# An antibody Fv against a mycobacterial cupin domain

The target, a cupin domain-containing protein from Mycobacteriaceae: MLLAGPASATPGTGVQVETLSKNTVNGVDYIVTQITVAPGGGTGWHYHPGEVFGFIKEGTMTHYGPNCLVDDVFATGVPVKEGVGPGFVHNGRNEGSTPLVMEVVYINPVGTPLSVEVPEPENCTIP

The starting Fv: VH: EVQLVESGGGLIQPGGSLRLSCAASGLDIDDYRMHWVRQAPGKGLEWVSVLFFFNIAIYADSVKGRFTISRNNSKNTLYLQMNSLRAEDTAIYYCARQYRLPLDSWGQGTLVTVSS VL: DIQMTQSPSSVSASVGDRVTITCRASQGNRYLLAWYQQKPGKAPQLLIYAGNNLQSGVPPRFSGSGSGTDFTLTITSLQPEDFASYYCQQRDLSGRITFGGGTKVEIK

The two are predicted to dock like this:
């Protein structure tokens, strides 16, 4: 089911995700992924219902906040912590010329999605 | 409202030690990269150290091995342990919060004077 | 380490003048570039982040511009309260910070 059509959601482009491990303890999923983003690609606009931690294994992530401005830049070896909930909409993009590789830990209540795709922010036209 | 209040400065002889504190309110310091920046009298700003998430620390070369940045989350306080102090460490020491890209909140500073 | 060259080191200007301060970084990334104002006896305060974004509460007479390795802070109509020192700052990708040498703006 599509709301205002595909343009109302911003799925990732050039993104590959590999699940490295998944463990469930006391109703909480601990999921480790490796996310690879091709040059010029990005994660799309989304938020996380649970905690998200990670680090940049390779390349550089340009992090856009809900006001459509770059609000952080994370390079190789740098830890990342995302906000929790619909107030922390963001888009992680690879504006470099080499692959962006991230290792990400989700700490997520069982039965909830790891991320929720949302429309791009108003008056926001990044690729 | 974010407030950062430094303390622990004073007069110390070369080779001595001091610990600076930065008490925070209006934010949880565990959620942000926290910095120390110093300014020698009449001089410009000099970055000293940052404490990242998971207590990962980076230091300016001039202080590496002598200074240690840390935090106590239950007291919401950032620290700078300064050992083997030298005359060139004389400065006002500021703590600052990094919110995303910039240092958007600064304390008032605390003066450290290293003199015989 | 990023090297920052800030100029001029001082400027004397009248109220209403346009003042331009420049900063050249050995390695440029405008997202990691910020400008701070420091009034005598006070802590620095953020003016501009990511090269050209005004911090909330900063008067619109302040603007930042530039790209690559060359960056500019402009005050389009200098006011008496703008007497201060100004610092550019660049963060490298590891998280280290380098400040420019500073520019003292004197109103005359």
């Amino acid at each position: 089911m599509l709301l205002a059509g595909p343009a109302s959601a911003t799925p990732g482009t050039g993104v590959q995700v590999e699940t490295l491990s998944k463990n469930t303890v006391n109703g909480v999923d601990y999921i480790v992924t490796q996310i690879t983003v091709a040059p010029g690609g990005g994660t799309g606009w989304h938020y996380h219902p649970g905690e998200v931690f990670g680090f940049i294994k390779e390349g550089t992530m340009t992090h856009y906040g809900p006001n459509c401005l770059v609000d952080d830049v994370f390079a190789t070896g740098v830890p990342v912590k995302e906000g929790v909930g619909p107030g922390f909409v963001h888009n992680g993009r690879n504006e470099g010329s080499t692959p962006l590789v991230m290792e990400v830990v989700y700490i997520n209540p069982v039965g909830t999605p790891l991320s929720v795709e949302v429309p791009e922010p108003e008056n926001c036209t990044i690729p | 409202e974010v407030q950062l209040v430094e303390s622990g400065g004073g007069l110390i002889q070369p080779g001595g030690s001091l610990r600076l504190s930065c008490a925070a309110s209006g934010l949880d310091i565990d959620d942000y990269r926290m910095h120390w920046v110093r300014q020698a009298p009449g001089k410009g700003l000099e970055w000293v150290s940052v404490l990242f998430f998971f207590n990962i620390a980076i230091y300016a070369d001039s202080v590496k091995g002598r200074f240690t940045i840390s935090r106590n989350n239950s007291k919401n306080t950032l620290y700078l342990q300064m050992n083997s102090l030298r005359a060139e460490d004389t400065a006002i020491y500021y703590c600052a919060r990094q919110y995303r890209l910039p240092l958007d909140s600064w304390g008032q500073g605390t003066l450290v004077t290293v003199s015989s | 380490d990023i090297q920052m060259t800030q100029s001029p080191s001082s400027v004397s200007a009248s109220v209403g003048d346009r003042v331009t301060i420049t900063c050249r970084a050995s390695q440029g990334n405008r997202y990691l570039l910020a400008w701070y104002q420091q009034k005598p006896g006070k802590a620095p305060q953020l003016l501009i982040y990511a090269g050209n974004n005004l911090q909330s509460g900063v008067p619109p007479r302040f603007s930042g511009s530039g790209s690559g390795t060359d960056f500019t802070l402009t005050i389009t109509s200098l006011q008496p309260e703008d007497f201060a020192s100004y610092y550019c700052q660049q963060r490298d990708l590891s998280g280290r910070i380098t400040f420019g040498g500073g520019t003292k703006v004197e109103i005359k």

The site ran along the target's strands from D71 to K81, taking in neighbouring F53 and the loop residue V70. It offered two acids, D71 and D72, a largely nonpolar stretch around V73 and P79, and the basic K81.

All structures and binding effects here were inferred by computation, and none was observed experimentally. H: and L: mark the binder's heavy and light chains, each numbered sequentially, and unprefixed residues belong to the target. Each mutant was compared with the template, the best design up to that point.

## The heavy-chain loops

H:F54R + H:R100K replaced a ring that lay against target F53 and P79 and an arginine salt-bridged to D71. Predicted affinity fell sharply, and the complex could not be modelled with confidence. Putting a charge on a nonpolar patch was a plausible cause, but the two replacements were not separated.

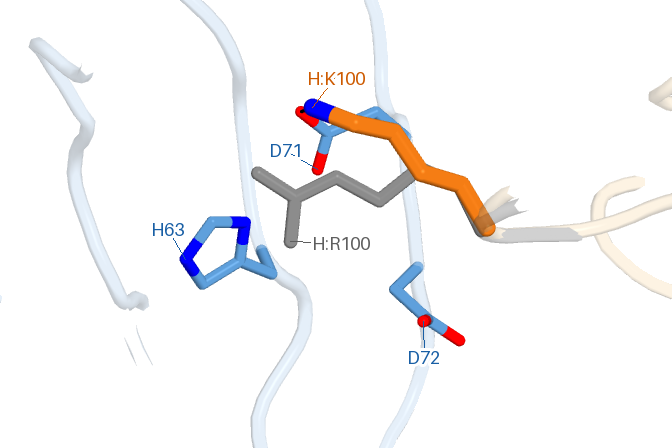
H:R100K near target H63, D71 and D72, with the old side chain gray, the new one orange and target residues blue. These views use one predicted model apiece and draw its polar contacts as dashes; the text follows the consensus of the predictions, so the two can differ.

H:I56W enlarged a side chain resting on target P79. The computed verdict was neutral. Tryptophan still met only P79, so its extra surface apparently found little to cover.

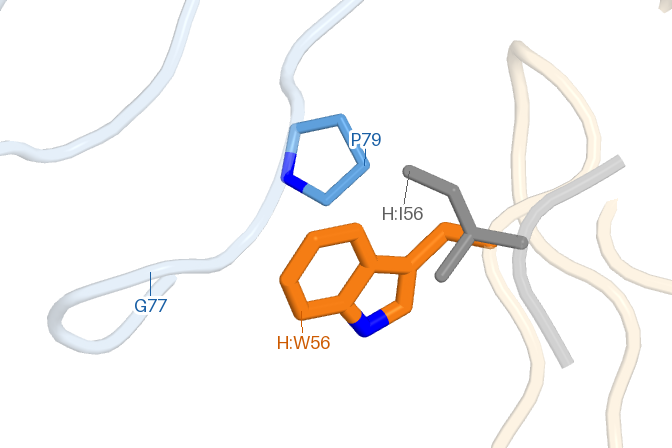
H:I56W with target G77 and P79.

H:F52T + L:Y31W changed two aromatics, the first touching target V78 and P79, the second V70 and V73. The modelled grip was looser than before. L:W31 kept both valine contacts, whereas H:T52 only grazed P79. Threonine was probably too short, although the tryptophan may have contributed to the loss.

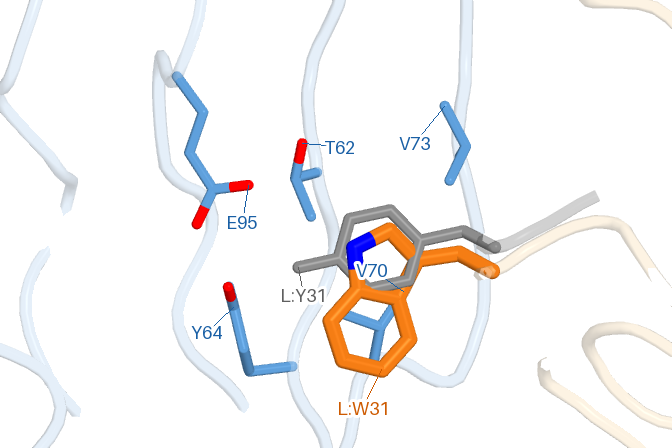
L:Y31W with target T62, Y64, V70, V73 and E95.

H:R33H + H:R100N replaced the arginines paired with target D72 and D71, respectively. The prediction was a large loss in affinity, with no reliable binding arrangement. Asparagine is neutral and histidine mostly so, which suggested that the acidic pair had been left short of positive partners.

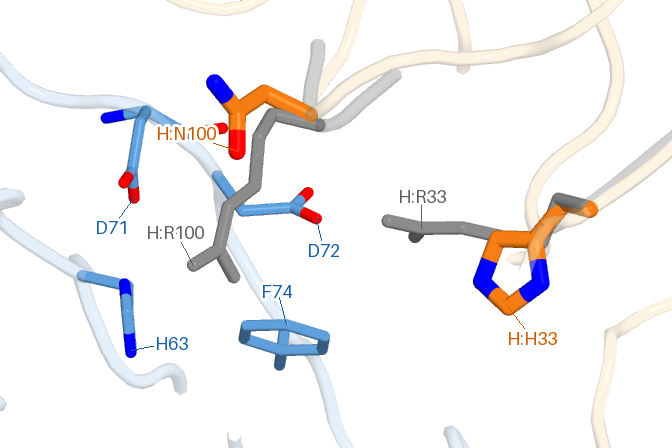
H:R33H + H:R100N laid onto the template's pose, with target H63, D71, D72 and F74.

## CDR-L3 and the charged contacts

L:L93A shortened a leucine that leaned on target A75. The computed verdict was a gain, and this mutant became the template. Alanine touched both V73 and A75 and formed a backbone-to-backbone hydrogen bond with A75, while H:L101 lost its backbone bond to D71. The smaller side chain probably let the loop settle closer to the target strand.

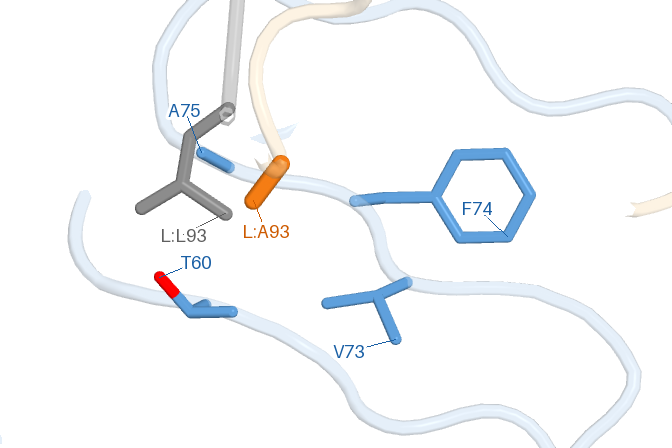
L:L93A with target T60, V73, F74 and A75.

H:F53D + L:A93R replaced a ring lying against target K81 and the new alanine beside V73 and A75. The predicted grip was far looser, and no dependable pose emerged. Aspartate could in principle pair with lysine, but it gave up the ring's nonpolar surface, and arginine may have crowded the close backbone contact. Either could have been responsible.

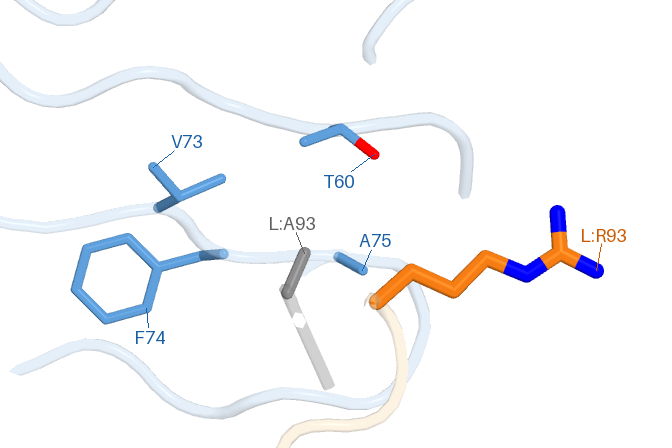
L:A93R laid onto the template's pose, with target T60, V73, F74 and A75.

H:R100Y changed an arginine that, in this template, touched target D71 without a steady salt bridge. The model pointed to a loss in affinity. Tyrosine also touched D71, so the likely difference was charge, which can attract an acid even without a fixed pairing.

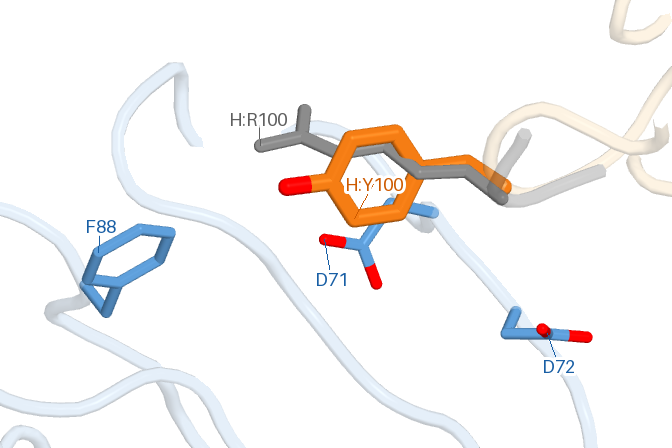
H:R100Y with target D71, D72 and F88.

## The light-chain edge

L:N53R lengthened a CDR-L2 residue that only brushed target L69. It came out as a predicted gain and was carried forward. Arginine lay along L69 and hydrogen-bonded to the backbone of V70. Its reach seemed to matter, bringing a nonpolar stem and a hydrogen-bonding tip to a loop that asparagine had hardly engaged.

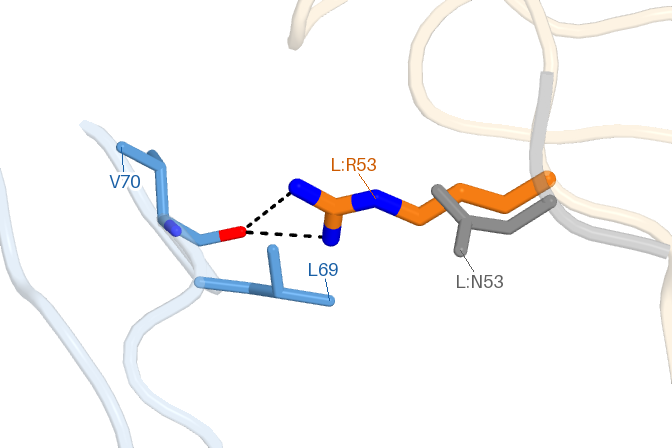
L:N53R with target L69 and V70.

L:S94T added a methyl group to a residue in faint contact with target V78. The modelled grip was essentially no tighter or looser, and serine stayed. Threonine skimmed A75, T76 and V78, apparently too lightly to matter.

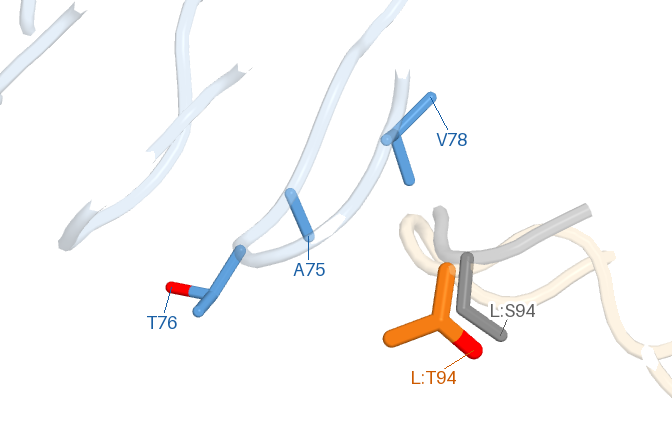
L:S94T with target A75, T76 and V78.

## Around target P79 and D71

H:F52M + H:R100K replaced a ring on target P79 and an arginine that was again salt-bridged to D71. Predicted affinity rose, and both replacements entered the template. Methionine kept the P79 contact, lysine kept the salt bridge, and H:F54 regained contact with P79. Flexible methionine may have helped its neighbour settle, though neither replacement could be credited alone. Since lysine was acceptable here, H:F54R became the stronger suspect in the first mutant.

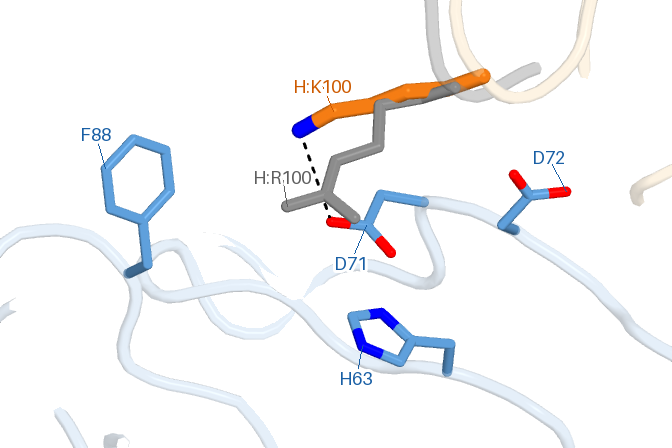
H:R100K with target H63, D71, D72 and F88.

H:F53W + L:D92T changed a ring touching target P79 and K81 and an aspartate with no persistent target contact. The computed verdict was a gain, making this the new template. Tryptophan spanned P79, V80 and K81, and L:A93 recovered a contact with V73, while L:T92 still had no steady partner. The broader ring offered a natural explanation, but removing the acid could also have helped indirectly.

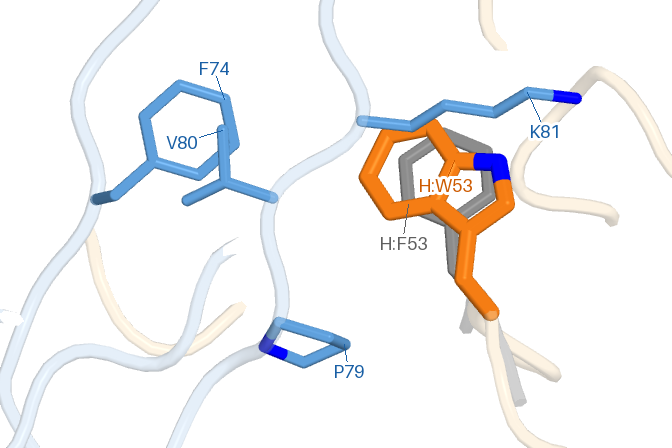
H:F53W with target F74, P79, V80 and K81.

## The rim and CDR-H2

L:R30E + L:G95E put acids at two positions without steady target contacts. The predicted grip was about the same, so neither was kept. L:E30 remained unengaged and L:E95 reached V78. Elsewhere, H:W53 picked up F74 and L:A93 lost V73, shifts that may have offset one another.

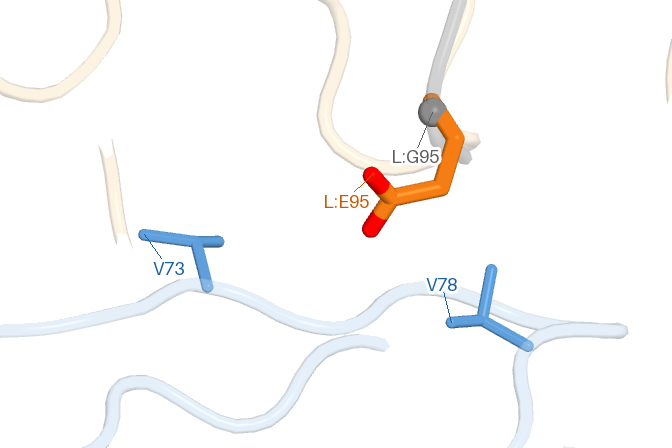
L:G95E with target V73 and V78.

H:F54M + H:I58L replaced the ring on target F53 and P79 and an isoleucine with no lasting target contact. The model suggested no real difference in affinity, and the template stood. Methionine held P79 but lost F53, H:L58 stayed unengaged, and H:I56 gained target F55, perhaps in compensation.

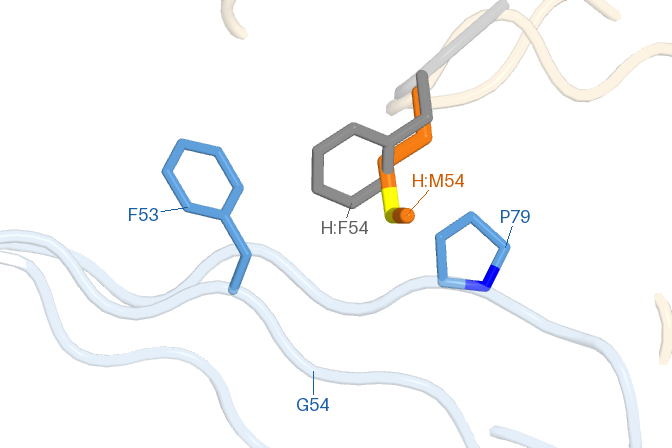
H:F54M with target F53, G54 and P79.

H:F54M alone replaced that same ring on target F53 and P79. The computed verdict was again neutral, and phenylalanine remained. Methionine only skirted G54 and P79, while H:W53 gained F74 and H:I56 gained F55. The nonpolar cluster seemed able to redistribute its contacts, so an aromatic ring was not essential at this position.

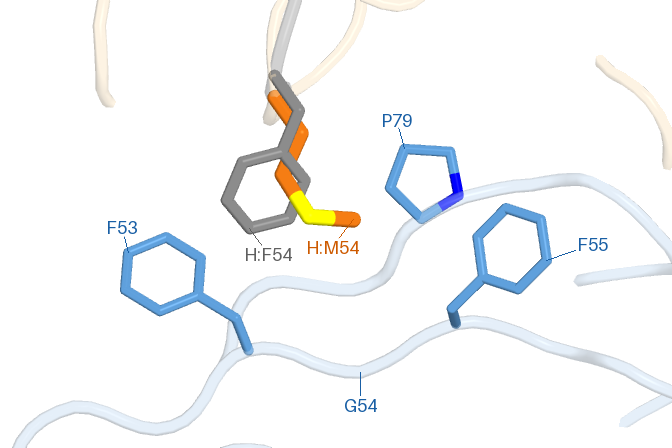
H:F54M with target F53, G54, F55 and P79.

H:I29L altered a CDR-H1 residue with no regular target contact. The modelled grip was about unchanged, and the replacement was dropped. Leucine made no steady contact either, consistent with a conservative swap away from the interface.

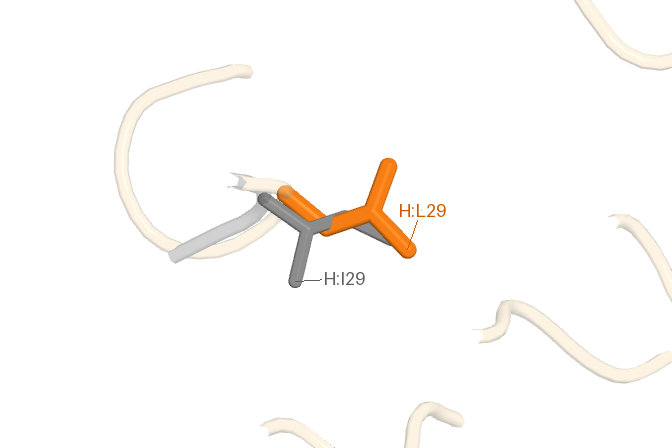
H:I29L, with no target residue close enough to be drawn.

## The interface as a whole

The best design carried H:F52M + H:F53W + H:R100K + L:N53R + L:D92T + L:L93A. Its predicted binding was far better than that of the starting Fv, and its interface was modelled with confidence.

Its sequence: VH: EVQLVESGGGLIQPGGSLRLSCAASGLDIDDYRMHWVRQAPGKGLEWVSVLMWFNIAIYADSVKGRFTISRNNSKNTLYLQMNSLRAEDTAIYYCARQYKLPLDSWGQGTLVTVSS VL: DIQMTQSPSSVSASVGDRVTITCRASQGNRYLLAWYQQKPGKAPQLLIYAGNRLQSGVPPRFSGSGSGTDFTLTITSLQPEDFASYYCQQRTASGRITFGGGTKVEIK

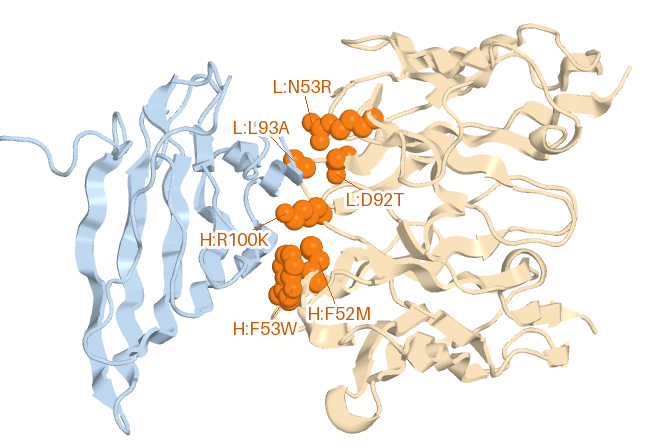
The final complex, with the target pale blue, the binder pale orange and side chains that differ from the start as orange spheres.

The predictions favored complementary charges, with lysine or arginine at H:100 facing target D71. The arginines H:R33 and L:R91 paired with D72, and H:D31 with K81, although none of these three was tested alone.

Around target P79, they favored substantial nonpolar side chains: methionine or phenylalanine at H:52 and H:54, tryptophan at H:53 and isoleucine at H:56, where more bulk added nothing. H:L101, L:Y31 and L:L32 covered the stretch from V70 to V73. A small residue at L:93 suited a backbone bond to A75, and a long hydrogen-bond donor at L:53 suited the L69–V70 loop.

The predictions argued against removing the positive charge opposite D71. Less certainly, because those replacements came in pairs, they disfavored charged or short polar residues at H:52 to H:54, loss of H:R33, and a bulky charged side chain at L:93.